# Side-chain edits in a minibinder against ribonuclease P protein

The target was the ribonuclease P protein component from Bacteroidota.

Target sequence: MHTFKKSERLCSQKLITELFSKGKSFYINPFKVVWHSTELAVGTPSQLLISVSKRNFKKAVDRNKVKRLIRESFRKNKAPLYEYCKLHEKQCIFMISYNTKIILPYSEIENKIKVILQRLVLEYEKSSK

Starting binder sequence: QTLLEIMIEAAIDGKDNEDLIAVELFFDMVDVLVEHAEDLAEAEAEEGDEGGETPEQIVARYRKEMRAALKKVKKESPALAEQVAEYEEMLDQ

This is the structural model for those sequences.
């Protein structure tokens, strides 16, 4: 069973400050990703923040639907990233921001999240060297 | 230097230099604080930080700081005024 526990959610103001001040970013349209390698007090490989702008979706129900689709996609596909982090004793924080006004089909969201996760592993491999 | 101060400076500088990513990050940060204020406040309160604020007090502080940040960005970057107004309305709801 794939889970997404509270400890995997980025909720620390200090860590969010580090993310925005020291993080690197990339786009996998329609997603913007900001990421930063840092140590976490909890034993999880990473902490994730999902952002869906009120400017793009006025209704909370629509934002929550998009967040749920992104969260489900991440939950199902995170294993390769988590295995990389565990093997190399790395921890990270990142934000995935959804930058479109259309709720994309789940399959399209999932395909993009897979690409994001692959890209994150590649970015960590580059920064490790 | 506080997180909001860093993001205010980035938004103002990004607009002046046409760095749309920096401007987007400021508004993303506002979205994060508005949408996740209660979870962030609970986590901050649980850590037992100096001051001993309750989660409700921390949420109120976040909202006050966000309003001040939006007002400063509107004053410093009039080209962003329309976007700022959307978030100001959001905070007033």
């Amino acid at each position: 069973m794939h889970t997404f526990k509270k400890s995997e959610r980025l909720c620390s103001q200090k860590l969010i400050t580090e993310l925005f001040s020291k993080g690197k970013s990339f786009y996998i349209n329609p997603f913007k990703v900001v990421w930063h390698s840092t140590e976490l007090a909890v034993g999880t490989p990473s902490q994730l923040l999902i952002s869906v702008s009120k400017r793009n979706f006025k209704k909370a129900v629509d934002r929550n639907k998009v967040k749920r689709l992104i969260r489900e996609s991440f939950r199902k596909n995170k294993a390769p990233l988590y295995e990389y982090c565990k093997l190399h004793e790395k921890q990270c924080i990142f934000m995935i921001s959804y930058n479109t006004k259309i709720i994309l089909p789940y399959s399209e969201i999932e395909n993009k999240i897979k690409v994001i996760l692959q890209r994150l592993v590649l970015e960590y491999e580059k920064s490790s060297k | 230097q506080t997180l909001l101060e860093i993001m205010i400076e980035a938004a103002i500088d990004g607009k002046d230099n046409e760095d749309l990513i920096a401007v987007e990050l400021f508004f993303d940060m506002v979205d994060v604080l508005v949408e996740h204020a209660e979870d962030l406040a609970e986590a901050e309160a649980e850590e037992g930080d100096e001051g001993g604020e309750t989660p409700e007090q921390i949420v109120a502080r976040y909202r006050k700081e966000m309003r001040a940040a939006l007002k400063k960005v509107k004053k410093e970057s009039p080209a962003l005024a329309e976007q700022v107004a959307e978030y100001e309305e959001m905070l007033d709801q």

All structures and binding outcomes described here were predicted computationally rather than measured.

## Variant 1: Ala11Tyr and Val32Leu

The binder's Ala11, in helix 1, had no steady target contact, while Val32, in helix 2, rested on target Leu49. Against the starting design, the variant with Ala11Tyr and Val32Leu lost on predicted affinity. It could not be placed reliably on the target, so the cause remained unclear, and the start stayed the working design.

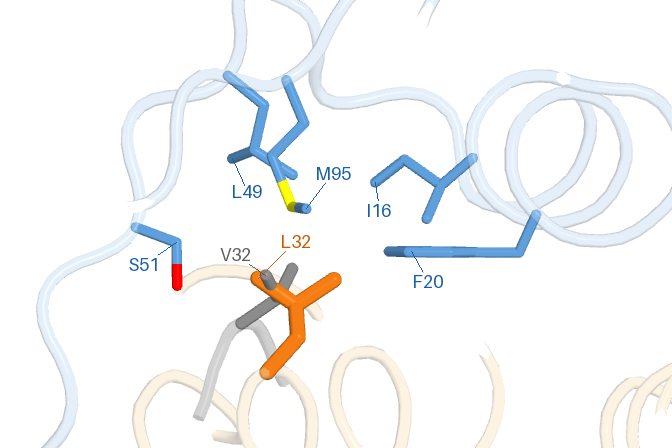
Val32Leu, with the old side chain in gray, the new in orange, and target Ile16, Phe20 and Leu49 in blue. Throughout, dashed lines are the polar contacts of just the one model drawn; only those that persist from model to model count as bonds in the text.

## Variant 2: Val32Ile and Glu35Asp

Val32Ile enlarged the side chain touching target Leu49, and Glu35Asp shortened a helix 2 acid paired with target Arg63 and Lys67. Together they left the binder about equally potent in prediction and were not kept. Ile32 additionally reached target Phe20 and Met95, and Asp35 preserved both salt bridges, but binder Met7 lost target Phe20. Gains and losses may have cancelled.

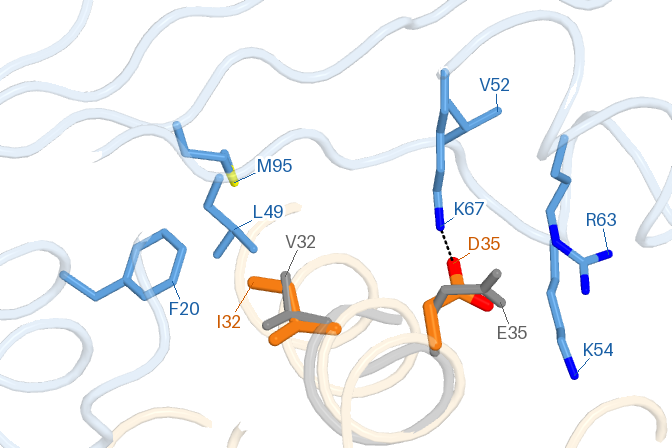
Val32Ile and Glu35Asp beside target Phe20, Leu49, Arg63, Lys67 and Met95.

## Variant 3: Glu24Trp

Binder Glu24, in helix 2, hydrogen-bonded to target Tyr27 and formed a salt bridge with target Lys32. In the Glu24Trp variant, predicted binding was weaker than in the working design. No dependable bound arrangement emerged, though losing the charge that complemented the lysine was a plausible cost.

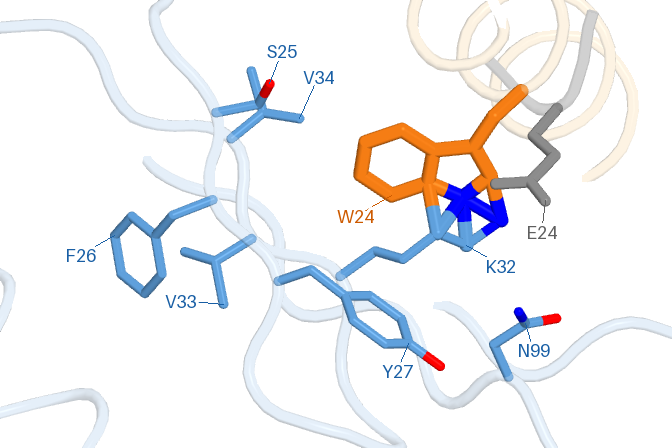
Glu24Trp near target Tyr27, Lys32 and Val34.

## Variant 4: Met29Tyr and Val34Ile

In binder helix 2, Met29 lay against target Phe20 and Val34 against target Lys54. Grafting Met29Tyr and Val34Ile onto the working design improved its predicted grip, and both were carried forward.

Tyr29 contacted target Ile16 and Phe20 and hydrogen-bonded to target Gln13, while Ile34 kept the lysine contact. A ring tipped with a hydroxyl probably suited this hydrophobic patch with its polar rim, although neither edit was tested alone.

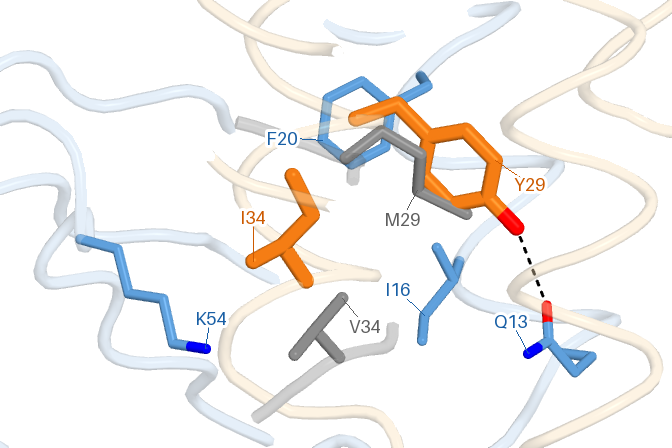
Met29Tyr and Val34Ile with target Gln13, Ile16, Phe20 and Lys54.

## Variant 5: Ala43Leu and Met90Tyr

Binder Ala43, in helix 2, touched target Cys11, and Met90, in helix 4, touched target Lys54 and Arg55. Ala43Leu and Met90Tyr made for a weaker predicted binder. Leu43 found no new partner and Tyr90 lost the arginine contact, perhaps because a rigid ring followed this target loop less well than flexible methionine.

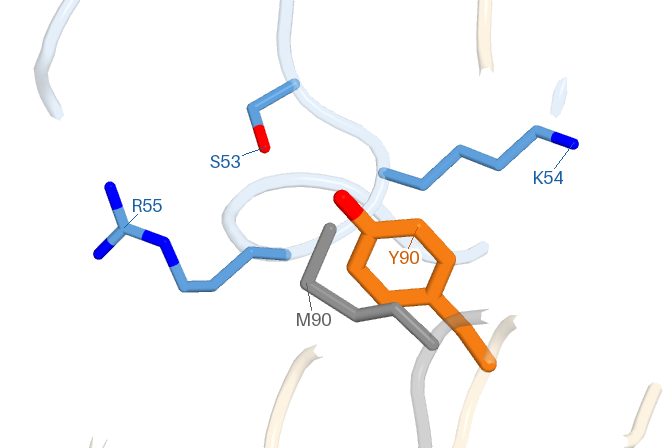
Met90Tyr beside target Ser53, Lys54 and Arg55.

## Variant 6: Leu25Ser and Asp49Gly

Leu25Ser shrank a helix 2 side chain lying on target Phe20, and Asp49Gly changed a loop residue with no lasting target contact. Against the working design, this variant won on predicted affinity by a wide margin, and both edits were kept.

Ser25 only grazed target Phe20, and Gly49 stayed off the interface. Binder Tyr29 gained a hydrogen bond to target Thr17, binder Met7 reached target Ser21, and binder Leu3 moved from target Thr17 to Glu18. The small serine may have let the helices settle more favorably, but an effect of the flexible glycine could not be excluded.

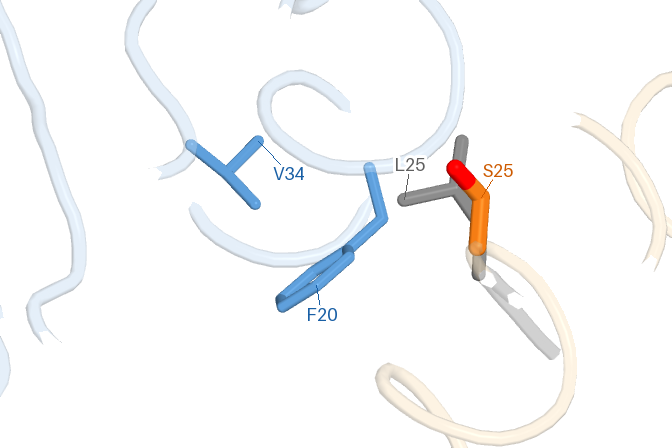
Leu25Ser near target Phe20 and Val34.

## Variant 7: His36Phe

Binder His36, in helix 2, leaned on target Leu49. His36Phe was predicted to render the binder far less potent than the working design. Phe36 instead met target Cys11, Ser12, Gln13 and Ile16, the binder shifted, and its Tyr29 lost the hydrogen bond to target Gln13. The larger, nonpolar ring apparently fitted poorly where histidine had sat.

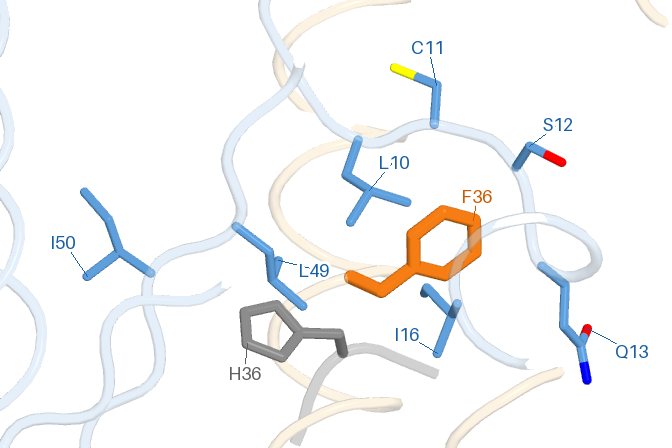
His36Phe among target Cys11, Ser12, Gln13, Ile16 and Leu49.

## Variant 8: Ala22Glu

Binder Ala22, in helix 2, made no persistent contact with the target. With Ala22Glu, modelled binding was much weaker than in the working design. Glu22 also had no partner, while binder Glu46 lost its salt bridge to target Lys6 and helix 1 contacts changed. Nothing at the edited position explained so large a loss.

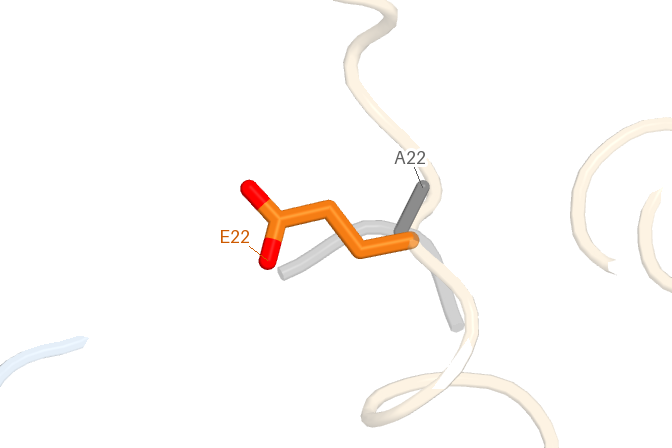
Ala22Glu, with no target residue near enough to be drawn.

## Variant 9: Tyr29Trp

Binder Tyr29 hydrogen-bonded to target Gln13 and Thr17 and lay across target Ile16, Thr17 and Phe20. Introducing Tyr29Trp loosened the working design's predicted grip. Trp29 held on to target Thr17 and Phe20 but lost Gln13 and Ile16, suggesting that tyrosine's shape and hydroxyl mattered more than ring size.

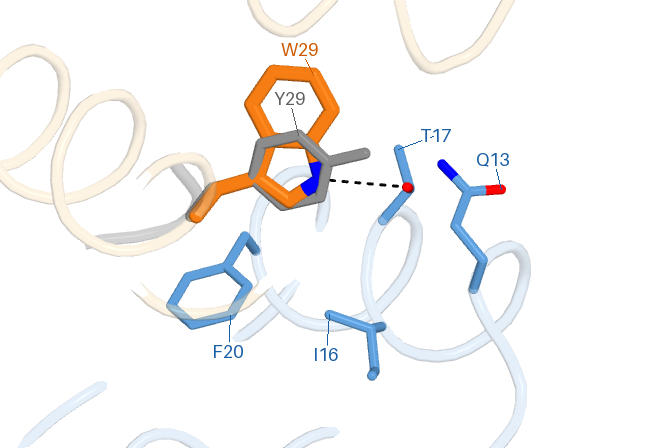
Tyr29Trp against target Gln13, Ile16, Thr17 and Phe20.

## Variant 10: Val32Ile

Binder Val32 now nestled among target Ile16, Phe20 and Leu49. Val32Ile alone left a far weaker predicted binder. Ile32 lost target Ile16, the binder shifted, and its Tyr29 no longer hydrogen-bonded to target Thr17.

The same edit had been tolerated in variant 2, alongside Glu35Asp and in the starting design. Room for an extra carbon therefore seemed to depend on the surrounding residues.

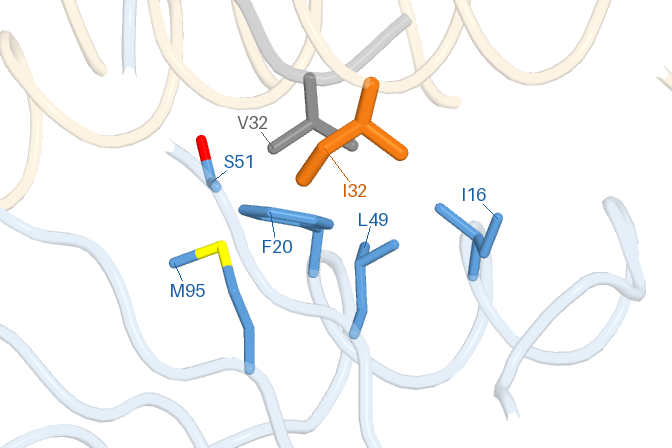
Val32Ile among target Ile16, Phe20, Leu49 and Met95.

## Variant 11: Tyr62Glu

Binder Tyr62 reached from helix 3 to target Gln13. Against the working design, the Tyr62Glu variant lost heavily on predicted affinity. Glu62 made no steady target contact, and binder Tyr29 lost its hydrogen bond to target Thr17. The ring at position 62 may have braced this edge of the interface.

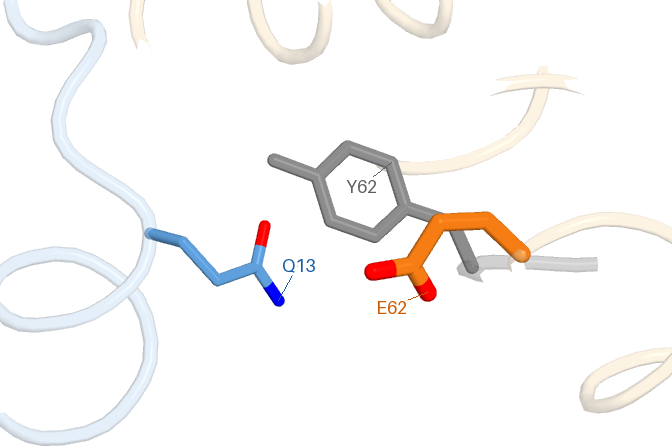
Tyr62Glu near target Gln13.

## Variant 12: Tyr29Val and Glu35Asp

Tyr29Val removed the ring spanning target Gln13, Ile16, Thr17 and Phe20, while Glu35Asp shortened the acid bridging target Arg63 and Lys67. The pair was predicted to make the binder less potent. Val29 touched only target Phe20, and Asp35 kept target Lys67 but exchanged Arg63 for a hydrogen bond to the backbone of target Val52. Losing tyrosine's reach and hydroxyl was a likely cost, though either edit could have contributed.

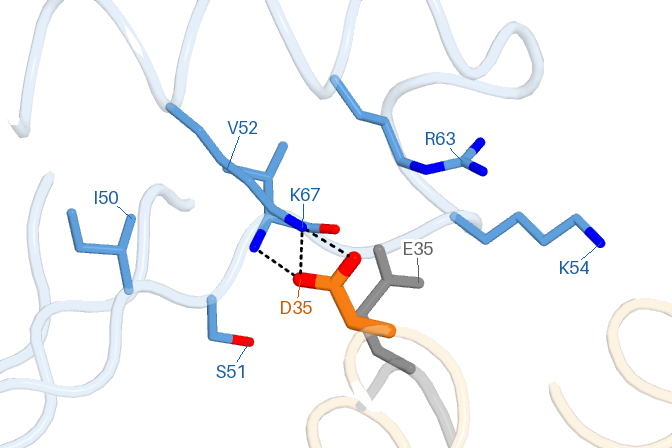
Glu35Asp near target Val52, Arg63 and Lys67.

## Variant 13: Asp28Trp and Glu46Asp

In binder helix 2, Asp28 touched target Phe20 and paired with target Lys32, while Glu46 paired with target Lys6. With Asp28Trp and Glu46Asp, computed binding was far weaker than in the working design.

Asp46 kept its salt bridge. Trp28 spread over target Phe20, Lys32, Val34, Met95 and Ser97 and hydrogen-bonded to target Ser51. That coverage apparently could not repay the lost charge pair and the broken hydrogen bond between binder Glu24 and target Tyr27.

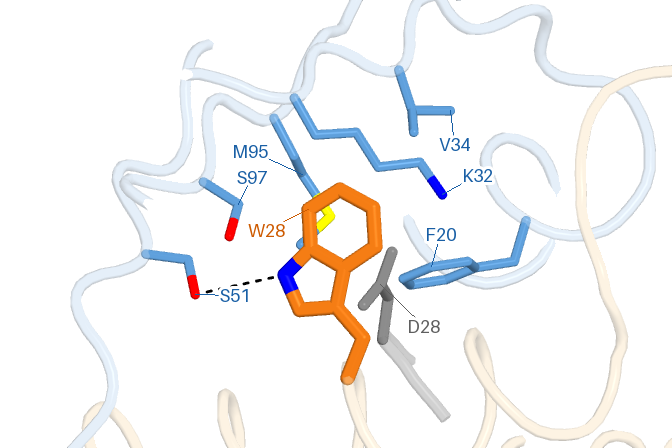
Asp28Trp with target Phe20, Lys32, Val34, Ser51, Met95 and Ser97.

## Variant 14: Ser25Leu and Glu35Asp

Binder Ser25 lightly brushed target Phe20, and binder Glu35 paired with target Arg63 and Lys67. Grafting Ser25Leu and Glu35Asp onto the working design greatly loosened its predicted grip. Leu25 pressed on target Phe20 again, Asp35 behaved as in variant 12, and the contacts gained in variant 6 disappeared. This supported the idea of leucine acting as a wedge, without isolating it.

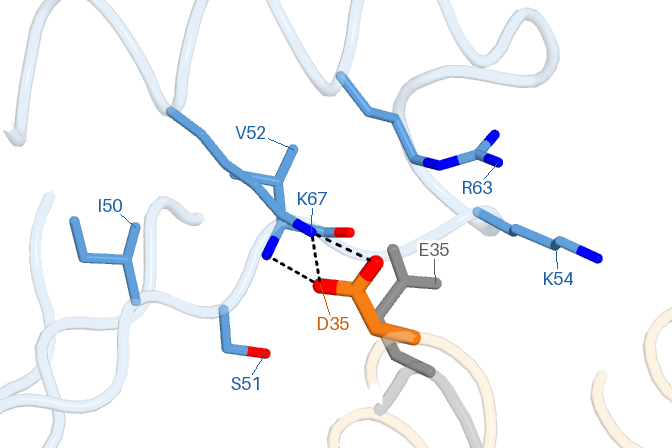
Glu35Asp beside target Ser51, Val52, Arg63 and Lys67.

## Variant 15: Leu33Lys and Ile34Ala

In binder helix 2, Leu33 skimmed target Gln13 and Ile16, and Ile34 no longer had a steady partner. Leu33Lys and Ile34Ala left a much weaker predicted binder. Lys33 hydrogen-bonded to target Gln13, which lost its contact with binder Tyr62, and Ala34 scarcely reached target Lys54. The lysine may have displaced a useful contact, or removing hydrophobic bulk may have disturbed the binder's own packing.

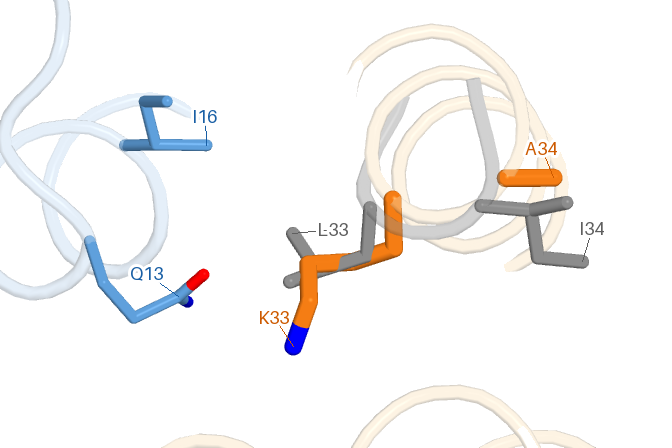
Leu33Lys and Ile34Ala with target Gln13 and Ile16.

## Variant 16: Met7Glu and His36Ile

Binder Met7, in helix 1, covered target Phe20 and Ser21, and binder His36 touched target Leu49. The variant with Met7Glu and His36Ile fell far behind the working design on predicted affinity.

Both positions kept their partners, and Glu7 added a hydrogen bond to the backbone of target Ser21. However, binder Tyr29 lost its bond to target Gln13, and binder Val32 lost target Ile16. Either a charge beside the hydrophobic patch or a branched side chain at position 36 could have been responsible.

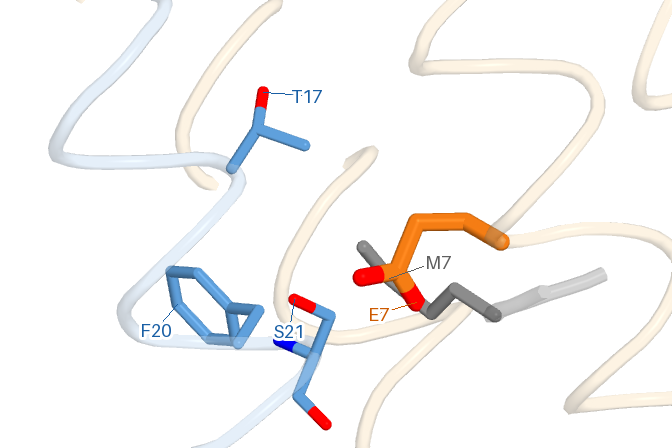
Met7Glu near target Thr17, Phe20 and Ser21.

## Variant 17: Asp31Glu

Binder Asp31, in helix 2, hydrogen-bonded to target Ser53. Asp31Glu was predicted to render the binder more potent, and it joined the working design.

Glu31 kept that bond and added a salt bridge to target Arg55, probably because the extra methylene brought its charge within reach. Binder Glu35 also traded its salt bridges for hydrogen bonds to target Ser53 and the backbone of target Lys54, while binder Tyr87 lost contact with the arginine.

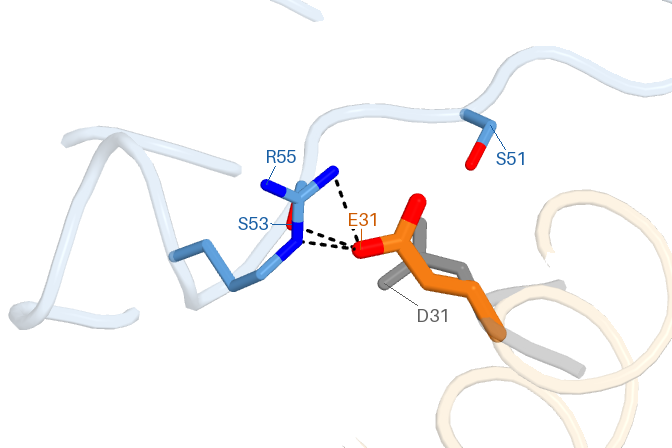
Asp31Glu beside target Ser51, Ser53 and Arg55.

## Variant 18: Ser25Leu and Glu31Asp

Binder Ser25 now hydrogen-bonded to the backbone of target Phe20, and binder Glu31 engaged target Ser53 and Arg55. With Ser25Leu and Glu31Asp, modelled binding was far weaker than in the working design. Leu25 lay against the phenylalanine without the hydrogen bond, Asp31 lost the salt bridge, and the binder shifted. Glu31Asp undid the gain of variant 17, and leucine's bulk likely added to the loss.

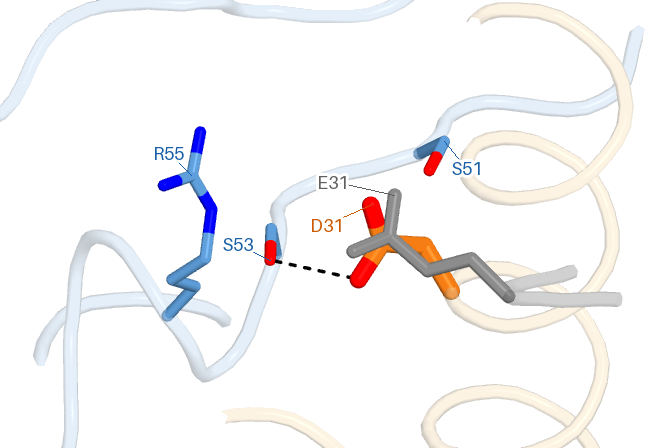
Glu31Asp near target Ser51, Ser53 and Arg55.

## Variant 19: Leu33Arg and Leu40Ala

In binder helix 2, Leu33 just reached target Gln13 and Ile16, while Leu40 sat against target Cys11 and Ile16. Adding Leu33Arg and Leu40Ala loosened the working design's predicted grip.

Arg33 lay against target Gln13, which lost its hydrogen bond to binder Tyr29, and Ala40 only grazed target Cys11 and Gln13. The binder's loop residue Asp19 also lost its backbone pairing with target Ser25. Crowding at the glutamine and thinner hydrophobic packing were both plausible causes.

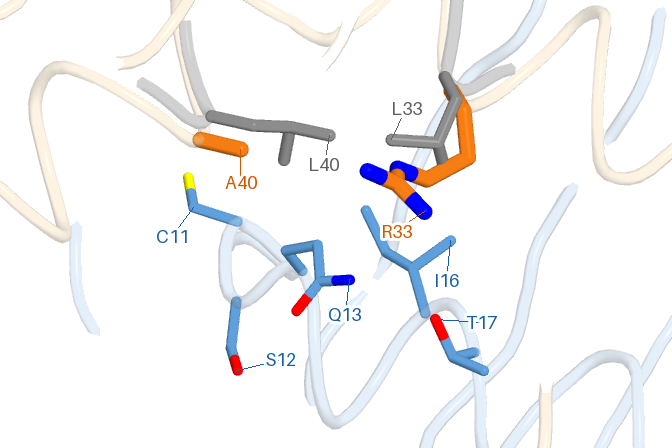
Leu33Arg and Leu40Ala near target Cys11, Gln13 and Ile16.

## The best design and what the target wants

Variant 17 ranked highest, with far stronger predicted binding than the start. It carried Leu25Ser, Met29Tyr, Asp31Glu, Val34Ile and Asp49Gly.

Final binder sequence: QTLLEIMIEAAIDGKDNEDLIAVESFFDYVEVLIEHAEDLAEAEAEEGGEGGETPEQIVARYRKEMRAALKKVKKESPALAEQVAEYEEMLDQ

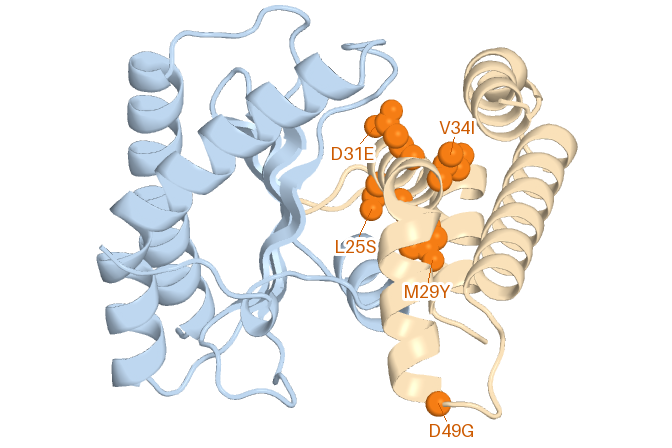
The whole final complex, with the target in pale blue, the binder in pale orange, and side chains that differ from the start as orange spheres.

The predictions favored a binder whose helix 2 fitted closely over target Ile16, Phe20 and Leu49. On the binder, that meant compact valine at 32, histidine at 36, probably a small residue such as serine at 25, and tyrosine at 29 to join the hydrophobic patch to target Gln13 and Thr17. Binder Met7, Leu33, Leu40 and Tyr62 lined the edges with uncharged side chains.

Around this center, the predictions favored acids long enough to reach their partners: binder Glu24 and Asp28 for target Lys32, binder Glu31 for target Arg55, and binder Glu46 for target Lys6. Binder Glu35 hydrogen-bonded to the target loop at Ser53 and Lys54.

They disfavored extra bulk at binder positions 25, 32 and 36, tryptophan at 24, 28 or 29, and new charges at 7, 22, 33 or 62, although the evidence for 7, 25, 28 and 33 came only from paired edits. New contacts at one position often accompanied weaker predicted binding when neighboring residues lost theirs.